Minibinder variants against a Bacillus HTH arsR-type domain-containing protein

Target, HTH arsR-type domain-containing protein from Bacillus: MKNAFYTNPKELERVAEVVRALAHPVRLQIVRQIIKNNSLNVSELQRYLAIPQPTVSQYLGKLKLHKVVACERKGLEVFYRVDDEKVKQTLKILIG

Starting binder: SEAARRALERDIRRIRALYEKLASEKTVEELRAADDGPEDQEFTRAFLRMYLRKFFGDDPEDLQ

Structure prediction before any mutation:
């Protein structure tokens, strides 16, 4: 048997979700900034990346859809964080 | 294994090179518009190979 990964449909699906979300330069940078700062809201990401807020929101939506980021409401603002340990390790390997 | 480690390092270098090229040559809006283009497909394949090697120890092409 080659690897338990290919006999586990949930692992296959999770890998596909992560790749769909992270194999994009801008989404990778967004995730990097969130990990570096533990959590960030949209306004902070807009400033760090110098991109329009609607564009940041669109990228965050895809990251949230694939459960690469999680969010929490703190008062009137929504903050995003990364809980997946494989995602964190991936960012450390790639960008350092 | 040493061969697997070299393959992983090669994948990482390739992803970094593609990332730097895309970031230096395109605006955020151009990258969004080209999300599914040929360059993004190469980035996606390299990312998938790196991810599988790092966390699952397999070369996806060997399982094809």
């Amino acid at each position: 048997m080659k690897n338990a990964f290919y006999t586990n449909p949930k692992e296959l699906e999770r890998v596909a979700e992560v790749v769909r979300a992270l194999a994009h330069p801008v989404r990778l940078q967004i995730v990097r900034q969130i990990i570096k700062n533990n959590s960030l809201n949209v306004s902070e990401l807009q400033r760090y990346l110098a991109i329009p807020q609607p564009t940041v929101s669109q990228y965050l939506g895809k990251l949230k859809l694939h459960k690469v980021v999680a969010c929490e409401r703190k008062g009137l603002e929504v903050f995003y964080r990364v809980d997946d340990e494989k995602v964190k390790q991936t960012l450390k390997i790639l960008i350092g | 294994s040493e061969a697997a480690r070299r393959a992983l390092e090669r994948d990482i270098r390739r992803i970094r090179a593609l990332y730097e090229k895309l970031a230096s040559e395109k605006t955020v809006e151009e990258l969004r518009a080209a999300d599914d283009g040929p360059e993004d497909q190469e980035f996606t394949r390299a990312f998938l190979r790196m991810y599988l090697r790092k966390f699952f120890g397999d070369d996806p092409e060997d399982l094809q």

None of these binders was made or assayed; all structures and binding effects are predictions.

Trial 1. E29D + F55L changed two positions in the starting binder: E29 on helix 2 had grazed target T55, and F55 on helix 3 had rested against target K86 and Q89. Predicted affinity was far lower, and the starting design remained the current lead. The variant could not be placed reliably on the target. Leucine may have lacked the necessary reach, but the two edits were not separated.

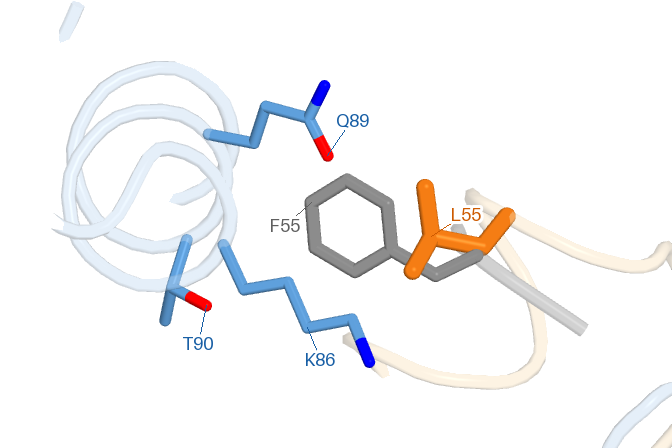
F55L beside target K86, Q89 and T90, with the old side chain gray, the new one orange and target residues blue. In every panel, a dashed line is a polar contact in that particular model; the description keeps to bonds found in a majority of the models.

Trial 2. D35E lengthened a binder loop residue that lay against target H24 and formed a salt bridge with K62. The edit was predicted to be advantageous and entered the current lead. E35 kept both contacts and added a salt bridge to target R27, while binder R32 gained a hydrogen bond to target T55. The extra methylene probably let the carboxylate reach both basic side chains.

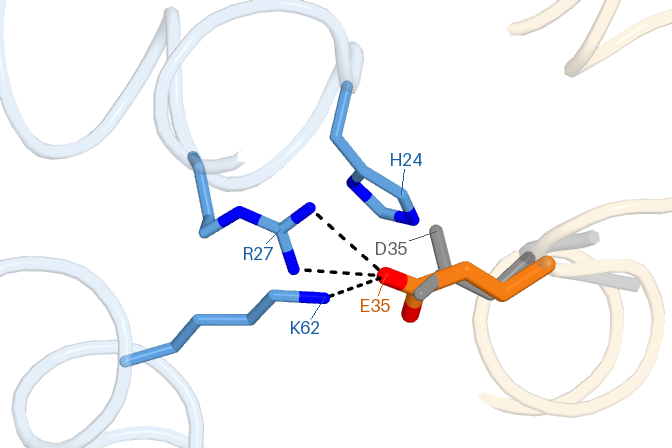
D35E with target H24, R27 and K62.

Trial 3. F55A removed the helix 3 ring that leaned on target K86 and Q89. This was predicted to be severely damaging and was discarded. No dependable model of the complex emerged. A methyl group was presumably too small to cover the hydrocarbon stems of those long polar side chains.

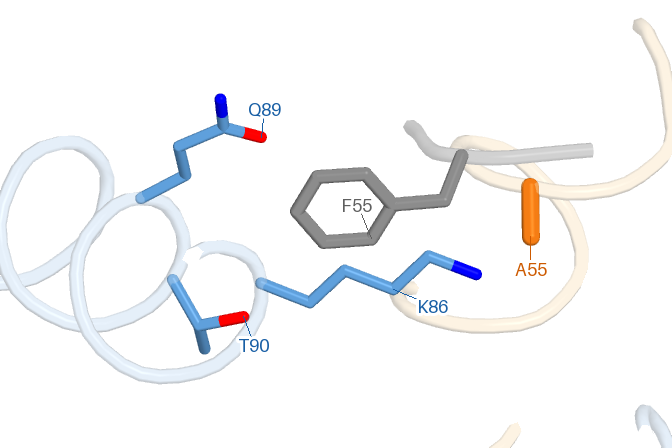
F55A with target K86, Q89 and T90.

Trial 4. Y51Q put an amide on helix 3 where tyrosine had contacted target V15, V18 and K86. Predicted affinity came out much lower, so Y51 stayed. The binding arrangement became uncertain, leaving no new contacts to interpret. Glutamine, smaller and more polar, was likely a poor partner for the valines.

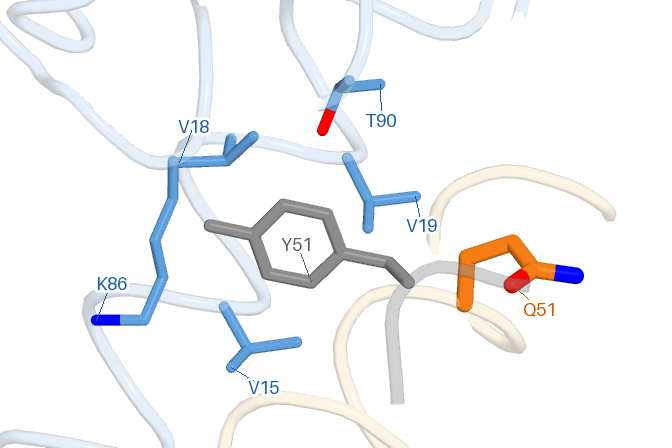
Y51Q, laid onto the earlier design's pose, with target V15, V18, V19, K86 and T90.

Trial 5. L63V shortened a residue in the binder's C-terminal loop that touched target Y6. The edit was predicted to be tolerated but was not kept. V63 made no lasting target contact, and binder D58 lost its hydrogen bond to target N3 and its contact with Y6. These tail interactions apparently contributed little.

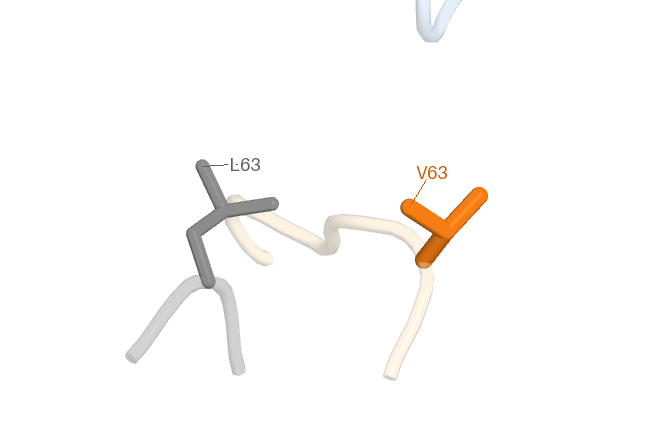
L63V, with the old binder laid onto the new pose and no target residue near enough to draw.

Trial 6. L31D introduced a carboxylate on helix 2, where leucine had sat against target P25 and V26. The variant had far lower predicted affinity and was dropped. Its position on the target could not be modelled with confidence. Losing hydrophobic packing and pressing a charge against nonpolar side chains were both plausible costs.

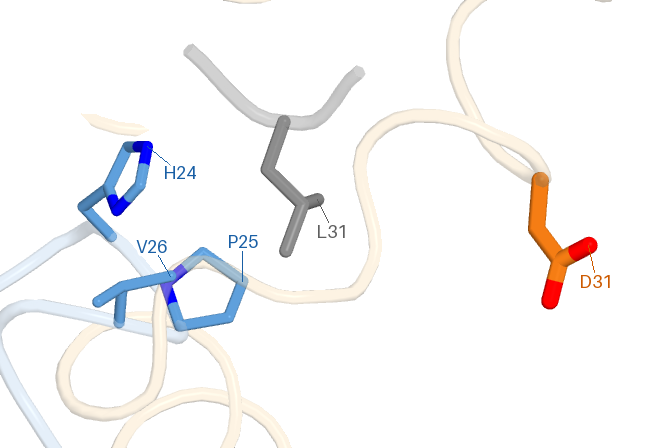
L31D, overlaid on the earlier design's pose, with target H24, P25 and V26.

Trial 7. D40M replaced a helix 3 aspartate that only skimmed the target loop residues A23 and H24. Predicted affinity was higher, and M40 joined E35 in the current lead. Methionine settled against target H24 and P25, although the hydrogen bonds from binder R32 to target T55 and from binder D58 to target N3 disappeared. A flexible nonpolar chain probably suited the histidine and proline rings better than a short charged one.

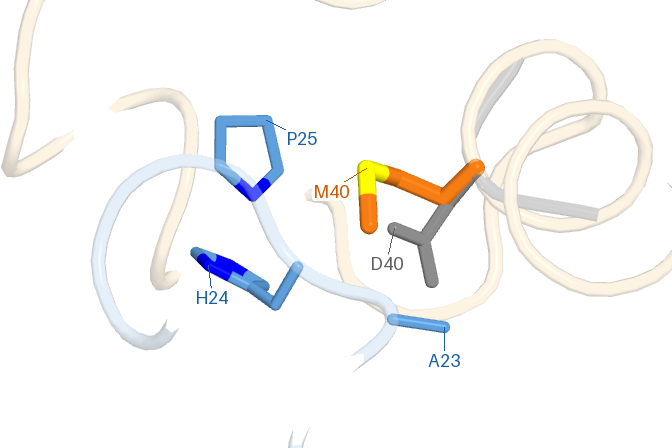
D40M with target A23, H24 and P25.

Trial 8. I15T + D58I altered a helix 1 residue that touched target L94 and a loop residue that by then had no consistent target partner. The pair was predicted to be advantageous, and both edits were carried forward. T15 still met L94, and I58 reached target F5. Binder Y19 traded packing against target Q29 for L28 and I95, while binder R32 left target Y59. The added nonpolar contacts may have helped, but neither edit could be credited alone.

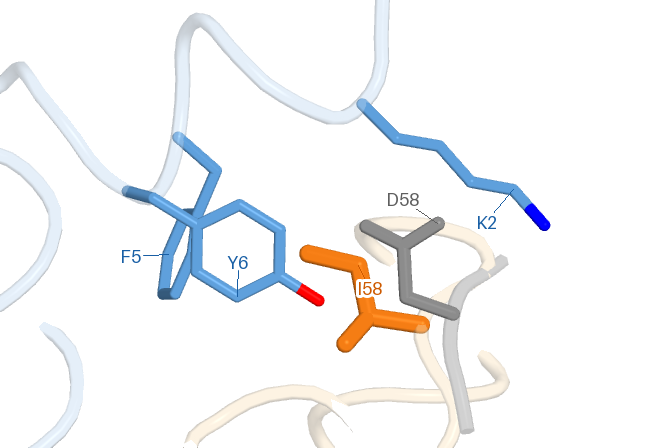
D58I with target K2, F5 and Y6.

Trial 9. Y51M exchanged the helix 3 tyrosine lying against target V15, V18 and K86 for a flexible thioether. Predicted affinity was lower, and the current lead was retained. M51 contacted target V15, V18, V19 and T90 but not K86. Binder F56 gained target L12 and lost K86, and binder F43 lost target P25. Nonpolar character alone seemed insufficient; the broad, rigid tyrosine may have spanned the valines and K86 better.

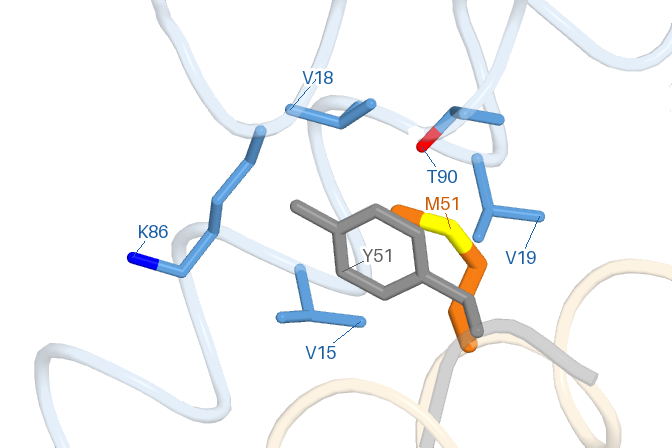
Y51M with target V15, V18, V19, K86 and T90.

Trial 10. F56I substituted a branched aliphatic chain for the helix 3 ring that touched target F5, E11, V15 and K86. With predicted affinity essentially unchanged, the edit was left out. I56 kept only E11 and V15, suggesting that the ring's contacts with F5 and K86 were dispensable.

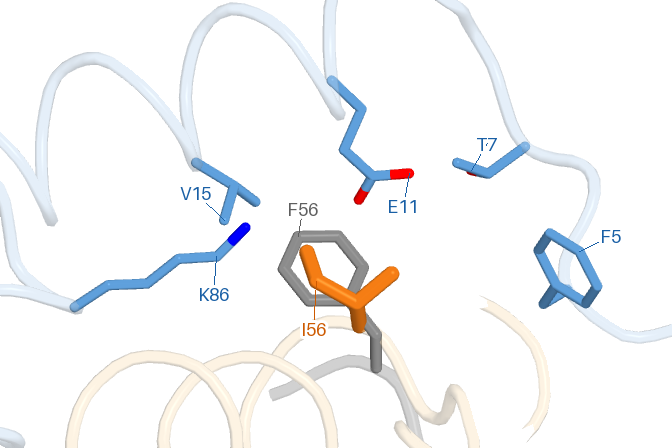
F56I with target F5, T7, E11, V15 and K86.

Trial 11. F43W enlarged a helix 3 aromatic residue nestled among target A23, H24, P25 and L28. It was predicted to be damaging, and F43 was kept. W43 touched the same residues, while binder R32 regained target Y59 and binder F56 lost target K86. These contacts did not clearly explain the result, though the larger indole may have fitted the target loop less comfortably.

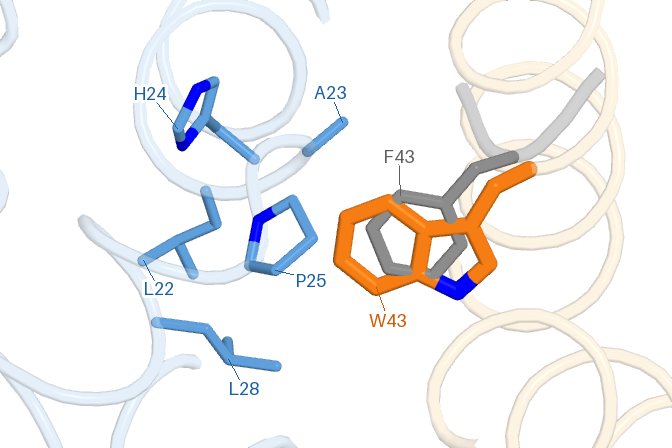
F43W with target L22, A23, H24, P25 and L28.

Trial 12. L22A + L52V trimmed two binder leucines: L22 on helix 1 had touched target P25, and L52 on helix 3 had touched target F5 and V15. Together they were predicted to be tolerated, and the current lead stood. A22 and V52 merely brushed P25 and V15, respectively. Binder Y19 regained packing against target Q29, whereas binder M40 and F56 lost target H24 and K86, respectively. Neither leucine appeared essential.

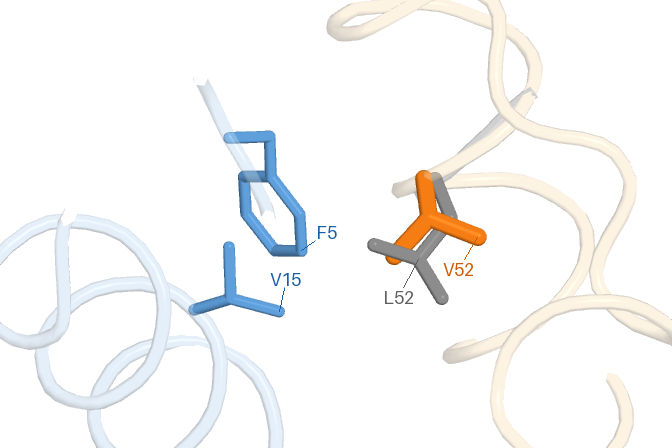
L52V with target F5 and V15.

Trial 13. F55M placed a long, unbranched side chain on helix 3, where phenylalanine met target K86 and Q89. Predicted affinity stayed about level, and the edit was not adopted. M55 preserved both contacts and added target T90, and binder I58 picked up target Y6. Set beside F55A, this suggested that the position needed nonpolar reach more than aromaticity.

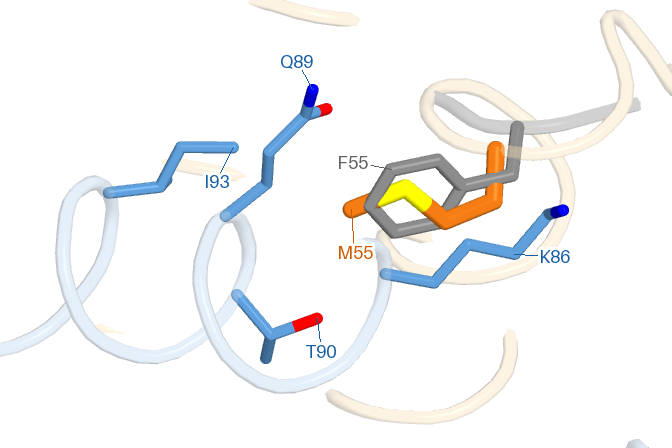
F55M with target K86, Q89, T90 and I93.

Trial 14. F56E put a negative charge on helix 3 in place of the ring contacting target F5, E11, V15 and K86. The variant had higher predicted affinity and became the current lead. E56 stayed against V15 and formed a salt bridge with K86. Binder T44 gained target R20, binder Y51 shifted from target V18 to V19, and binder Y19 lost its hydrogen bond to target Q29. Since isoleucine had made little difference here, charge pairing was a likelier explanation than removal of the ring.

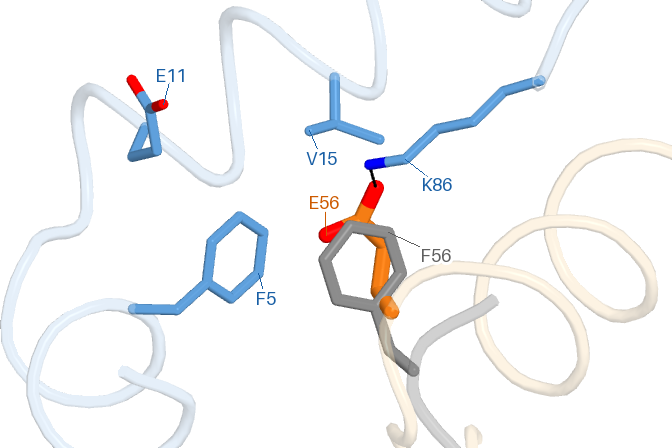
F56E with target F5, E11, V15 and K86.

Trial 15. F47L reduced a helix 3 side chain surrounded by target V19, L22, A23, L28, T90 and L94. The change was predicted to be tolerated and was not carried forward. L47 retained only V19, L22 and A23, and binder M50 moved from target L94 to I93. Leucine kept the site hydrophobic, but the contacts did not explain why the lost packing cost so little.

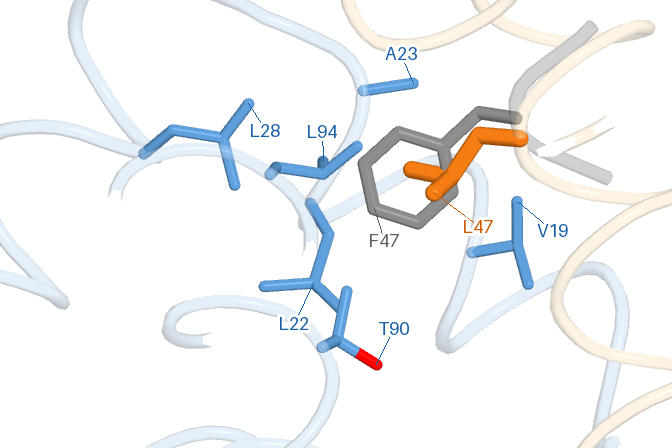
F47L with target V19, L22, A23, L28, T90 and L94.

Trial 16. T15L swapped the helix 1 threonine next to target L94 for a larger, nonpolar residue. Predicted affinity hardly moved, so T15 remained. L15 also touched L94, while binder M50 lost that contact and binder R32 lost a hydrogen bond to target Q58. Isoleucine, threonine and leucine had all reached L94, implying a permissive position.

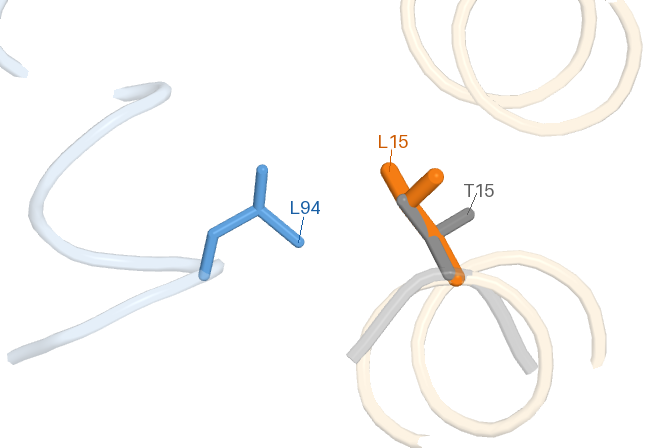
T15L with target L94.

Trial 17. T44N introduced an amide at a helix 3 position that rested on target R20 and A23. Predicted affinity was similar to that of the current lead, which was kept. N44 replaced the packing with a hydrogen bond to the backbone of A23, possibly an even exchange.

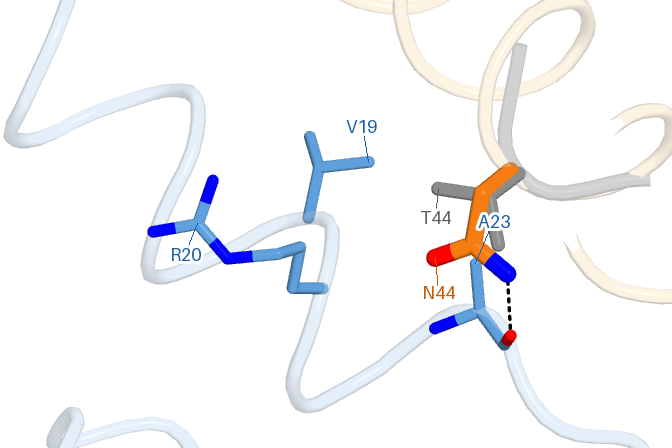
T44N with target V19, R20 and A23.

Trial 18. T44S removed the methyl group from the same threonine beside target R20 and A23. The edit was predicted to be tolerated but did not enter the current lead. S44 made only glancing contact with target V19, R20 and A23. Binder Y19 recovered its hydrogen bond to target Q29, and binder E56 lost target V15. Close packing at position 44 seemed unnecessary.

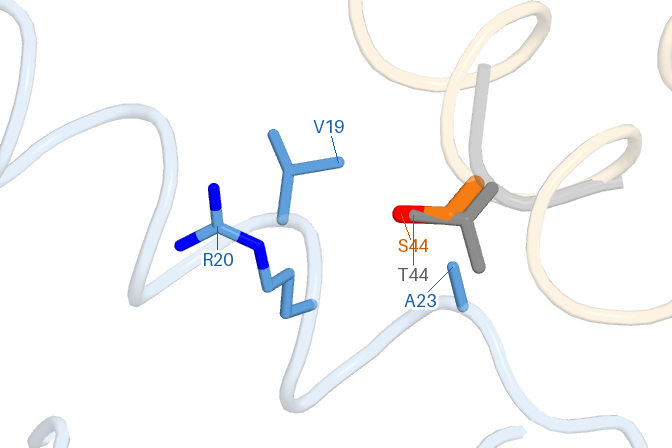
T44S with target V19, R20 and A23.

The best design overall came from trial 14 and carried I15T + D35E + D40M + F56E + D58I. Its predicted affinity was far higher than that of the starting binder, and its interface was modelled with confidence.

Final binder: SEAARRALERDIRRTRALYEKLASEKTVEELRAAEDGPEMQEFTRAFLRMYLRKFEGIDPEDLQ

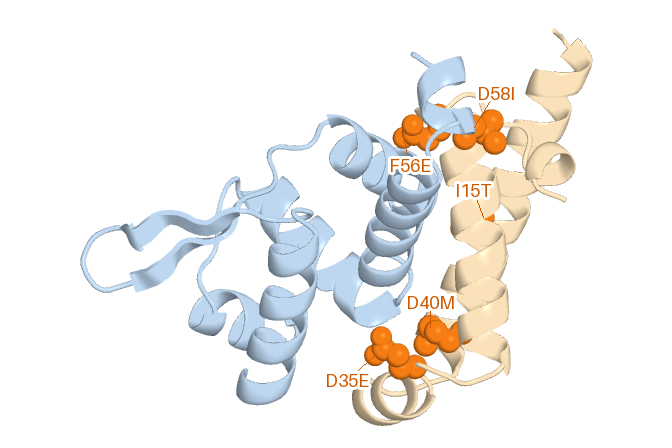
The whole final complex, with the target pale blue, the binder pale orange and side chains that differ from the start as orange spheres.

The predictions favored a binder that covered two largely nonpolar areas of the target and paired with the basic residues beside them. Around target A23 to V26, they favored leucine at binder position 31, a flexible hydrophobic chain such as methionine at 40, and phenylalanine over tryptophan at 43. Against the target helices bearing V15, V19, K86 and Q89, they favored tyrosine at binder position 51 and a long nonpolar side chain, phenylalanine or methionine, at 55. Glutamate was preferred at binder position 35, where it reached target R27 and K62, and at 56, where it paired with target K86.

There was more predicted latitude at binder positions 15, 22, 44, 52 and 63, and position 47 accepted leucine as well as phenylalanine. Binder I58 was favored only as part of a pair and had no steady target contact in the final model. The changes to avoid, by these predictions, were above all aspartate at 31, glutamine at 51 and a very small side chain at 55, followed by methionine at 51 and a larger ring at 43.